# Mutating a minibinder against a MutT family NTP pyrophosphohydrolase

Target, a MutT family NTP pyrophosphohydrolase from Alphaproteobacteria: MKQTLSVADTVMSLSHPLNRAWRSVERLFRRPARLQIAALCYRFRNGVLEVLLVSSKSSGRWILPKGWPILHRKAHRTAGIEAFEEAGVVGKVSKKPYARFRSTKGFNHDFRVRTDVLVFLLRAEAQKDDFPEAGQRTALWLPIDEAIGRCSEEGLAAVLRLLKHDMAARQTA

Starting binder, 66 residues: QDEFRKLSKKFDAFLDFLEENQEVFSEPEGKKIAMKVHNQFEEAWDKYQKEYDFDYLLSSDDDDDD

Folding the sequences together gives this model.
């Protein structure tokens, strides 16, 4: 299989004057990283910290419930909305962000979607069977160590390790 | 705004489908389709992101009516 150079890679190999001109044009079309809002739903069952992960309909990739910001709505409220719409979870959402990680989807340099995922904690109080995206994704409550092992993205795994550490510290007080 | 939210969920589903079917989307025609869908979403996002008030969105003040 032959590797195909992208337009960006080709420009980087050009002479200094053309590279400078291309960087000026690229700067005009460059976009800031997009923001998504995620809910890290957690609960304790029999003393075990559990978190909720959802999968895509067609794969075993495990992620948090998340979505794009909602105009005129605070991010922590968006996190609660996404938890309900994607997994049926209802609970108390922290008003302050818990963590942030970068998510990248795609398979090569020419097609990569990068987002910053802002994570809010949600202490789960209930889970409904009737919710907007029911049947579109599998939602699983997993012990924290199993959830870390199933994560599709290292950034999410790092957030889950942080949660494990924080919750262990609270329990030993 | 509801329309962008619906579009965004379809786009997220498409990205999941793309990652699960990388062999198809690594071929030239598959790449063309993926780039077309991505560009359409980028145009919609560019239009709507200009309306966000990020100071309000990231605020942790006590409950508003939102």
């Amino acid at each position: 299989m032959k590797q195909t150079l992208s337009v960006a890679d080709t420009v980087m190999s050009l002479s200094h004057p053309l590279n400078r001109a291309w960087r000026s044009v690229e700067r005009l079309f460059r976009r800031p990283a997009r923001l998504q809002i995620a809910a890290l739903c957690y609960r304790f069952r029999n003393g075990v910290l559990e978190v909720l992960l959802v999968s895509s309909k067609s794969s075993g990739r495990w992620i948090l419930p998340k979505g794009w910001p909602i105009l005129h709505r605070k991010a922590h409220r968006t996190a609660g909305i996404e938890a309900f719409e994607e997994a049926g979870v209802v609970g108390k959402v922290s008003k302050k962000p818990y963590a942030r990680f970068r998510s990248t989807k795609g398979f090569n340099h020419d097609f990569r979607v990068r987002t910053d995922v802002l994570v809010f904690l949600l202490r789960a109080e209930a889970q409904k069977d009737d919710f907007p995206e029911a049947g579109q994704r599998t939602a699983l409550w997993l012990p924290i160590d199993e959830a870390i092992g199933r994560c599709s993205e290292e950034g999410l795994a790092a957030v889950l390790r942080l949660l494990k550490h924080d919750m262990a510290a609270r329990q030993t007080a | 705004q509801d329309e962008f939210r619906k579009l965004s969920k379809k786009f997220d589903a498409f990205l999941d489908f793309l990652e699960e079917n990388q062999e198809v989307f690594s071929e030239p025609e598959g790449k063309k389709i993926a780039m077309k869908v991505h560009n359409q979403f980028e145009e919609a996002w560019d239009k709507y992101q200009k309306e966000y008030d990020f100071d309000y969105l990231l605020s942790s003040d006590d409950d508003d009516d939102d």

The site combined an exposed nonpolar stretch of the target (Trp68, Pro69, Ile70, Leu71) with a second greasy patch (Phe107, Phe111, Val113). Around these lay the target's acidic Glu82 and Glu85 and basic Arg34, Lys74 and Lys105. The binder engaged them mainly through its first and third helices, a short fourth helix and an acidic tail.

All structures and binding effects here were model predictions, and experiments might show otherwise. Each round was compared with the best design so far, called the parent sequence.

## Round 1: L57N and D62Y

Binder Leu57, in helix 4, lay against target Pro69 and Ala75 and shared a backbone hydrogen bond with Ala75. Asp62, in the tail, formed a salt bridge with target Lys95. Predicted affinity fell, and the pair was dropped. The variant could not be placed reliably on the target. Losing a nonpolar contact or a charge pair could have been responsible.

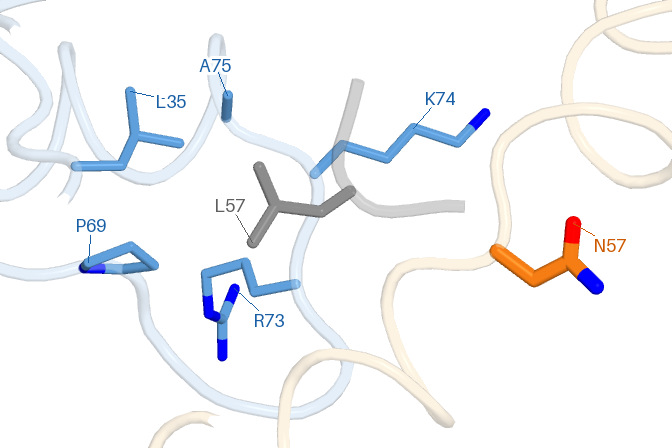
L57N laid onto the earlier pose near target Pro69 and Ala75, with the old side chain gray, the new one orange and target residues blue. Each close-up shows one of several predicted models, with close polar atoms joined by dashes; the description keeps to bonds found in a majority of the models.

## Round 2: F11Y

Phe11, in binder helix 1, only grazed target Val113. The mutation left predicted affinity about level and was not kept. Tyrosine made the same marginal contact, suggesting that its hydroxyl was tolerated but added nothing.

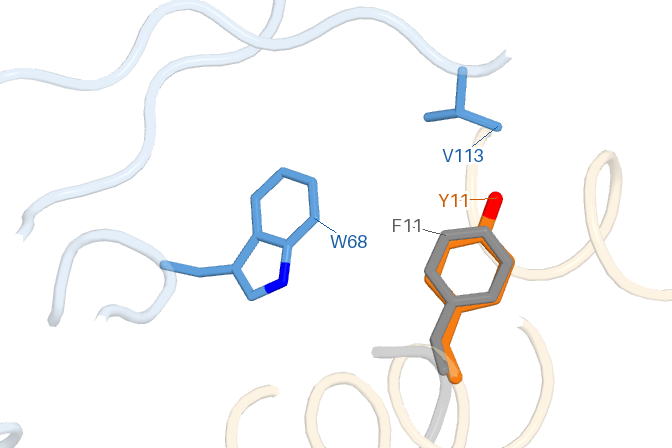
F11Y with target Trp68 and Val113.

## Round 3: D64N

Asp64, in the binder's tail, had a faint contact with target Lys74. The variant tied with the parent sequence in silico and was set aside. Asparagine found no lasting partner, and the lost charge had probably contributed little.

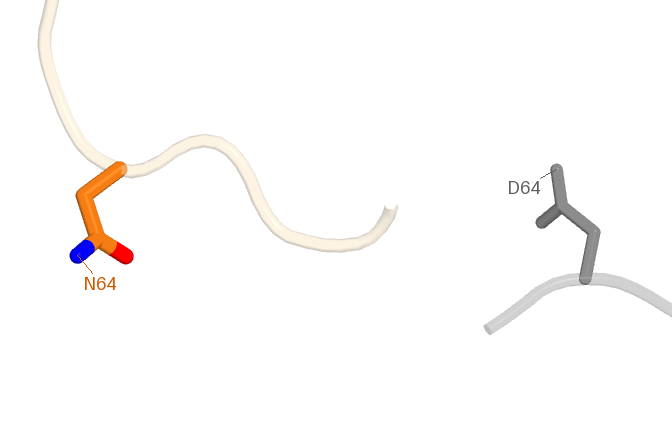
D64N, with the old binder laid onto the new pose and no target residue close enough to draw.

## Round 4: S26L

Binder Ser26, in helix 2, brushed target Phe107. By the score, leucine was equivalent, so serine stayed. The larger side chain made no stable target contact, apparently sitting too far out to use the aromatic patch.

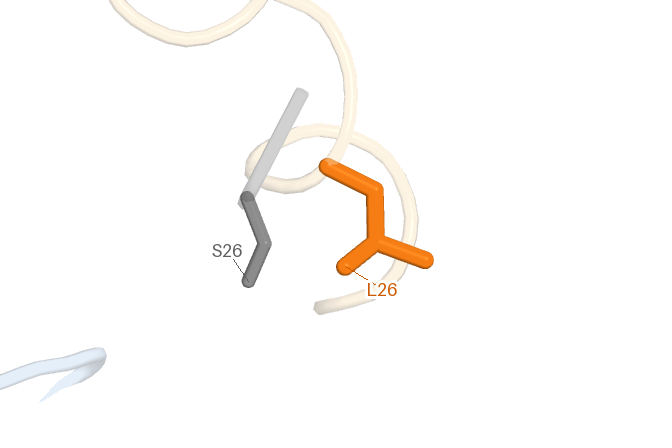
S26L, with the old binder laid onto the new pose and no target residue near enough to show.

## Round 5: D16Q

Asp16, in binder helix 1, formed a salt bridge with target Lys105. Predicted binding hardly changed, and the mutation was not retained. Glutamine hydrogen-bonded to target Ser58 instead, so one polar interaction may have compensated for the other.

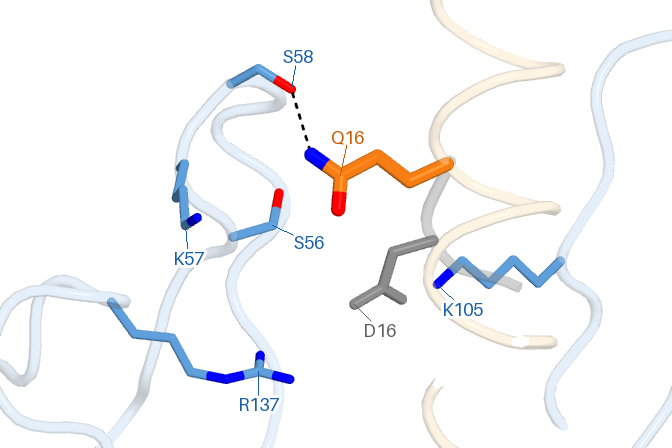
D16Q with target Ser58 and Lys105.

## Round 6: W45M

Trp45, in binder helix 3, rested against target Arg34, Trp68 and Pro69. Predicted affinity rose sharply, and the variant became the parent sequence.

Methionine kept only the Trp68 contact, and binder Phe41 lost its own contact with that ring. However, the helix gained polar links: His38 hydrogen-bonded to the backbone of target Phe111, Glu42 made a backbone hydrogen bond with target Arg34, and Asp46 formed a salt bridge with that arginine. The rigid indole had probably held the helix off the surface, whereas a slim, flexible side chain let it settle.

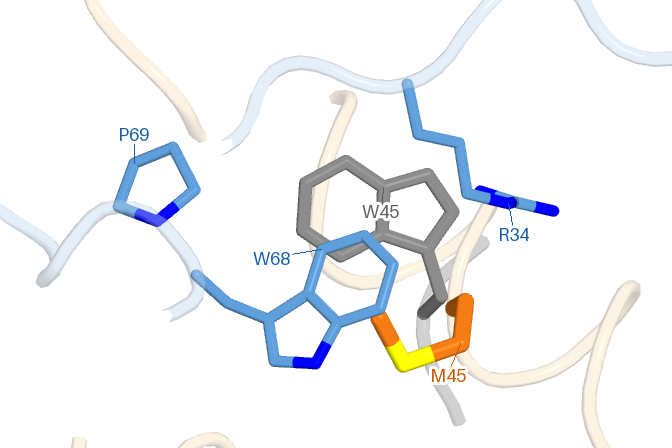
W45M with target Arg34, Trp68 and Pro69.

## Round 7: S8G

Binder Ser8, in helix 1, lay against target Trp68. The mutation was predicted to strengthen binding and was carried forward. Gly8 made a backbone hydrogen bond to Trp68, and binder Phe4 and Asp12 also came against that residue. Glycine usually costs helix stability, but removing the side chain here likely made room for the target's ring.

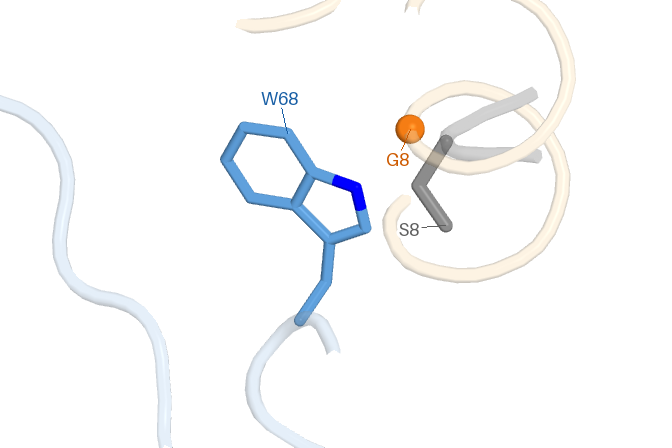
S8G with target Trp68.

## Round 8: E42D

Glu42, in binder helix 3, formed salt bridges with target Arg31 and Arg34, leaned on Arg31 and made a backbone hydrogen bond with Arg34. The variant underperformed in silico and was discarded. Aspartate kept the polar interactions but lost the packing against Arg31, and binder Asp65 lost its salt bridge to target Arg77. Charge alone seemed insufficient, perhaps because aspartate is shorter and less suited to a helix.

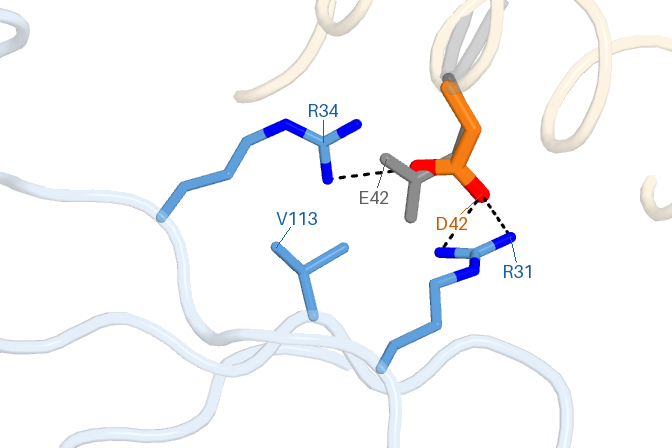
E42D with target Arg31 and Arg34.

## Round 9: D2S and L18A

Asp2, near the binder's N-terminus, touched target Ile70 and hydrogen-bonded to the backbone of Leu71. Binder Leu18, in helix 1, lay against target Phe107 and Phe111. Together the mutations were predicted to weaken binding, and neither was kept. Ser2 held no consistent contact, and Ala18 reached only Phe107. Reduced coverage of the aromatic pair was a plausible cause, though either loss could have mattered.

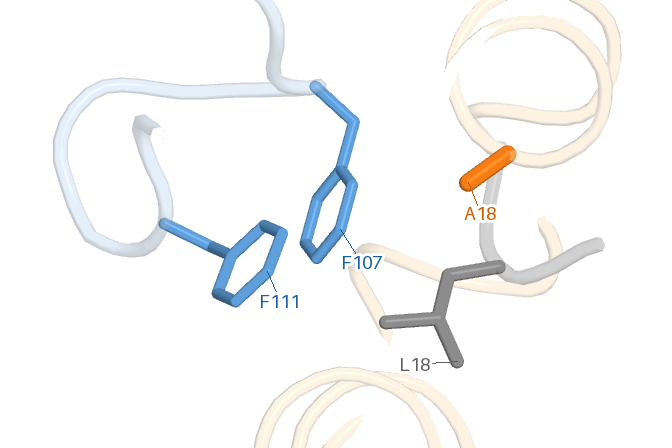
L18A with target Phe107 and Phe111.

## Round 10: L18Q

Binder Leu18, the contact for target Phe107 and Phe111, was next changed alone. Glutamine was inferior by the score, and leucine remained. It still reached both rings, but the pose shifted and binder Asp16 lost its contacts with target Ser58. Taken with the alanine variant, this suggested that the patch needed a side chain both sizeable and nonpolar.

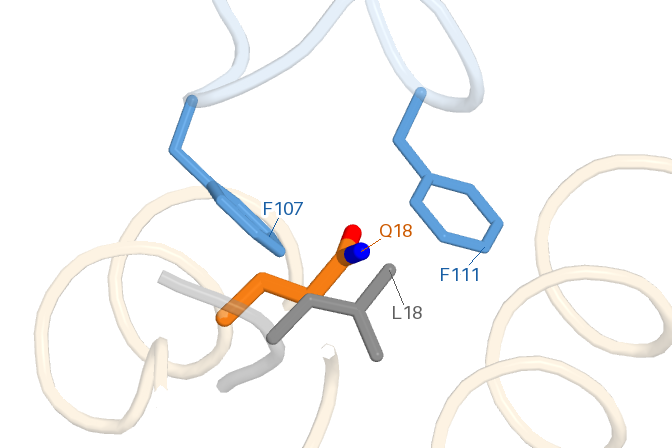
L18Q with target Phe107 and Phe111.

## Round 11: D61S

Binder Asp61, in the tail, made only glancing contact with target Lys74. Predicted affinity held steady, and the parent sequence stood. Serine had no persistent partner, consistent with a loosely held position.

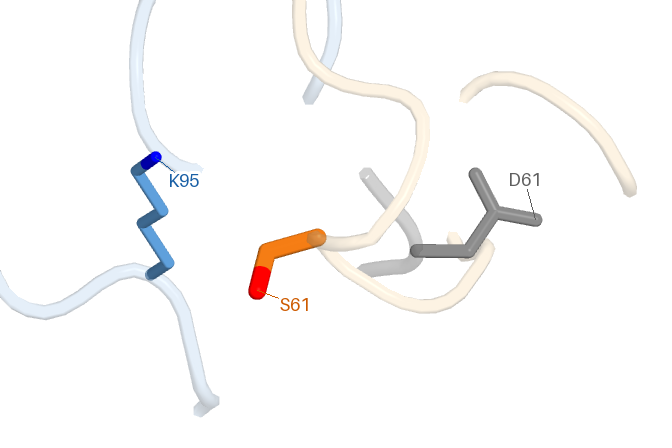
D61S near target Lys95, with the old binder laid onto the new pose.

## Round 12: G8F and Y52F

Binder Gly8 made its backbone hydrogen bond to target Trp68. Tyr52, in the loop after helix 3, covered target Pro69, Ile70 and Leu71 and hydrogen-bonded to the backbones of Pro69 and Leu71. This pair lowered predicted affinity and was rejected.

Phe8 lay against Trp68 without the hydrogen bond, and binder Phe4 lost contact with that ring. Phe52 kept the nonpolar contacts but not the hydrogen bonds. Crowding at position 8 would fit the earlier preference for glycine, although neither mutation was isolated.

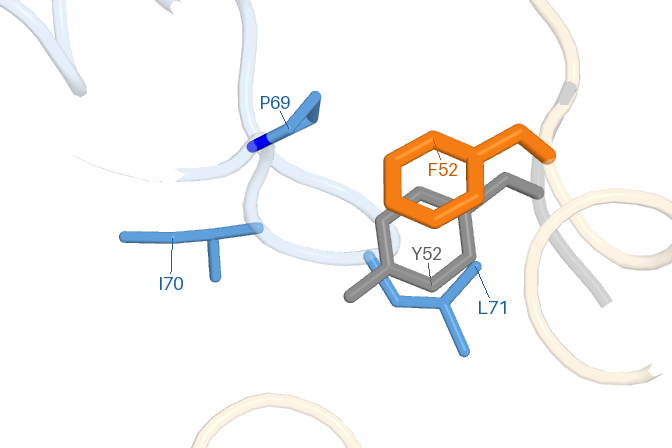
Y52F with target Pro69, Ile70 and Leu71.

## Round 13: R5H and D12R

In binder helix 1, Arg5 touched target Ile70 and formed salt bridges with Glu82 and Glu85, while Asp12 lay against target Trp68 and hydrogen-bonded to it. The variant underperformed the parent sequence in silico and was dropped.

His5 kept Ile70 but traded its salt bridges for a hydrogen bond to Glu85. Arg12 paired with target Glu86 and Glu133, yet approached the like-charged Arg137. Binder positions 4, 8 and 12 all lost their Trp68 contacts. These costs probably outweighed the new charge pairs, with each mutation's share unresolved.

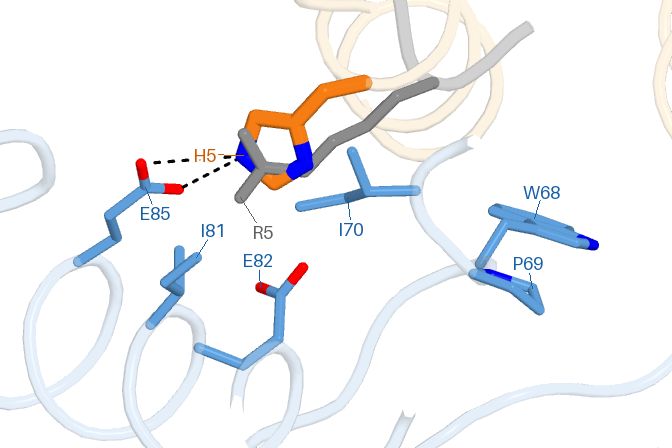
R5H with target Ile70, Glu82 and Glu85.

## Round 14: L57I

Binder Leu57 contacted target Pro69 and Ala75, with a backbone hydrogen bond to the latter. The isomer was comparable by the score and was not adopted. Isoleucine preserved the Ala75 interactions, while binder Phe54 took up contact with Pro69, which may have offset the change in shape.

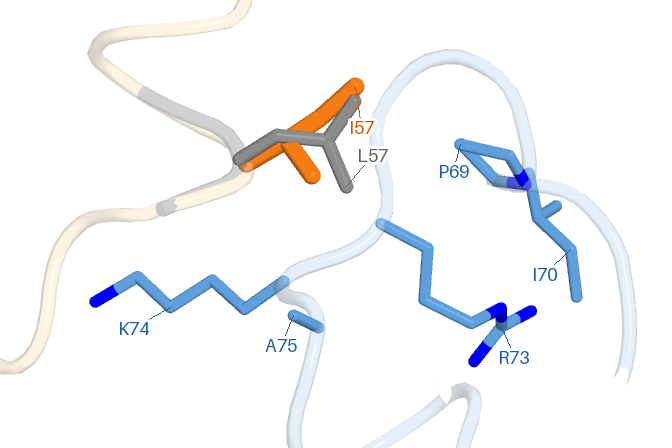
L57I with target Pro69 and Ala75.

## Round 15: Q22K and Y52L

Binder Gln22, in helix 2, rested on target Phe107. Binder Tyr52 spanned target Pro69 to Leu71 and hydrogen-bonded to that loop's backbone. Predicted affinity rose, and both mutations entered the parent sequence.

Lys22 stayed against Phe107, a ring that can suit lysine's long chain and positive charge. Leu52 retained Pro69 and Leu71 without hydrogen bonds, showing that the tyrosine hydroxyl was dispensable in this combination. Binder Phe4 moved from target Trp68 to Leu71, and binder Asp12 gained a salt bridge with target Lys105. A better overall seating was a possible explanation, but neither mutation could be credited alone.

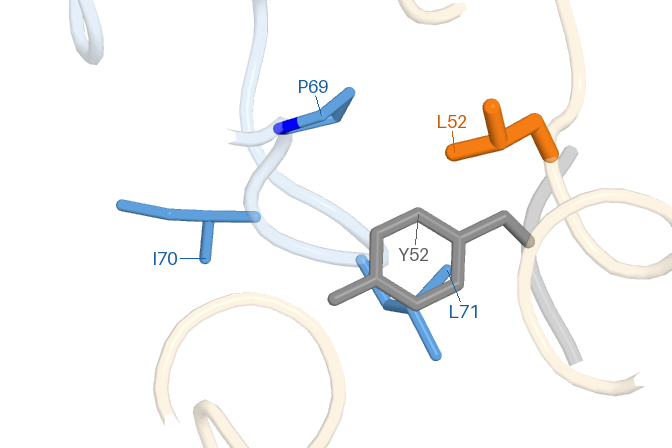
Y52L with target Pro69, Ile70 and Leu71.

## Round 16: D66Q

The binder's C-terminal Asp66 skimmed target Arg73. Glutamine was predicted to leave binding essentially unchanged and was not kept. It made no durable contact, as might be expected at a mobile chain end.

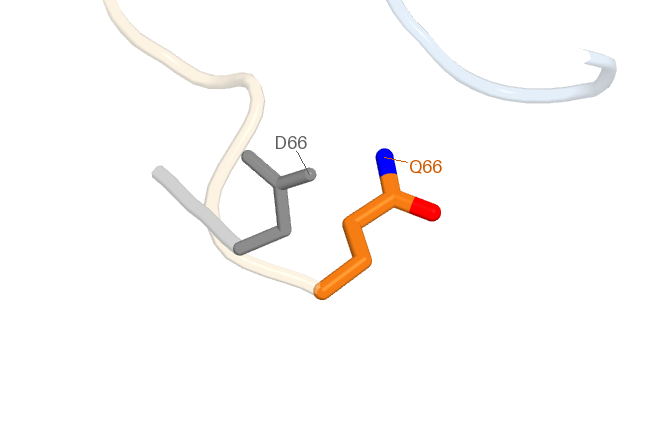
D66Q, with the old binder laid onto the new pose and no target residue within drawing range.

## Round 17: D12Q

Binder Asp12 lay against target Trp68, hydrogen-bonded to it and formed a salt bridge with target Lys105. With glutamine, predicted affinity fell, so aspartate was retained. Gln12 merely rested against Lys105. As with arginine earlier, the Trp68 interactions vanished, suggesting that a short carboxylate fitted this position particularly well.

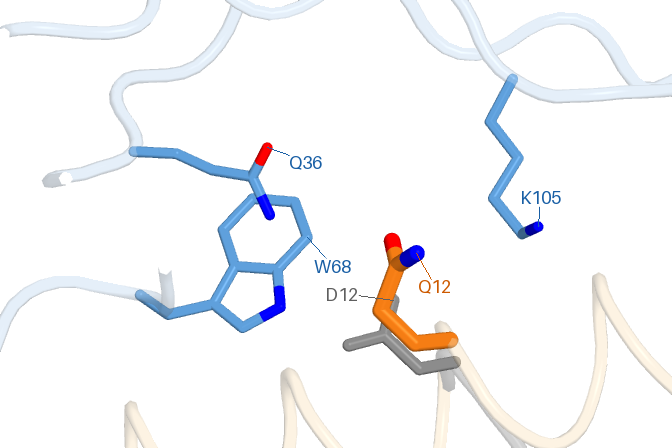
D12Q with target Trp68 and Lys105.

## Round 18: L15F

Leu15, in binder helix 1, sat against target Lys105 and Val113. Phenylalanine was predicted to weaken binding and was discarded. The ring additionally reached target Gly106 and Phe111, but binder Asp16 lost its salt bridge to Lys105, and binder Glu19 and Lys31 lost contact with target Phe107 and Asp110, respectively. The extra bulk probably disturbed its neighbors.

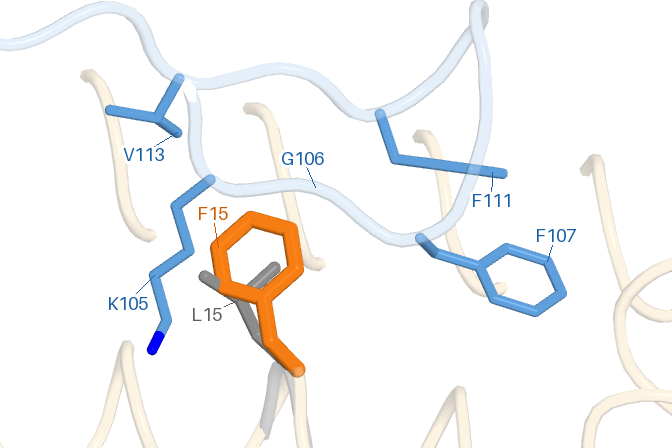
L15F near target Lys105, Phe111 and Val113, with the old binder laid onto the new pose.

## The resulting design

The best design came from round 15 and carried S8G, Q22K, W45M and Y52L. It was far superior to the starting binder by the score, and its interface was predicted with confidence.

Final sequence: QDEFRKLGKKFDAFLDFLEENKEVFSEPEGKKIAMKVHNQFEEAMDKYQKELDFDYLLSSDDDDDD

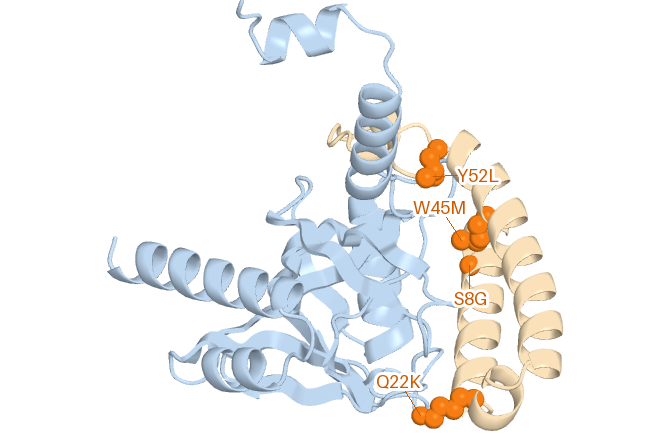
The final complex, with the target pale blue, the binder pale orange and side chains that differ from the start as orange spheres.

## What the predictions favored

Around target Trp68, the predictions favored leaving room: glycine at binder position 8, flexible methionine at 45 and a short acid at 12, bridging Trp68 and Lys105. The target's Phe107, Phe111 and Val113 patch suited medium aliphatic side chains, namely the binder's Leu15 and Leu18. Binder Leu52, introduced alongside Lys22, covered target Pro69 and Leu71, while leucine or isoleucine served at binder position 57 against target Ala75.

Among charged contacts, glutamate was preferred to aspartate at binder position 42, facing target Arg34. Binder Arg5 and Lys9 complemented the acidic patch around target Glu85, though neither was tested alone.

The models argued against large aromatics at binder positions 15 and 45, and probably at 8, as well as a polar or very small residue at 18 and loss of the acid at 12. Single changes at binder positions 11, 16, 26, 61, 64 and 66 made little difference. Overall, side chains that let the helices sit closely were favored over those that simply touched more of the target.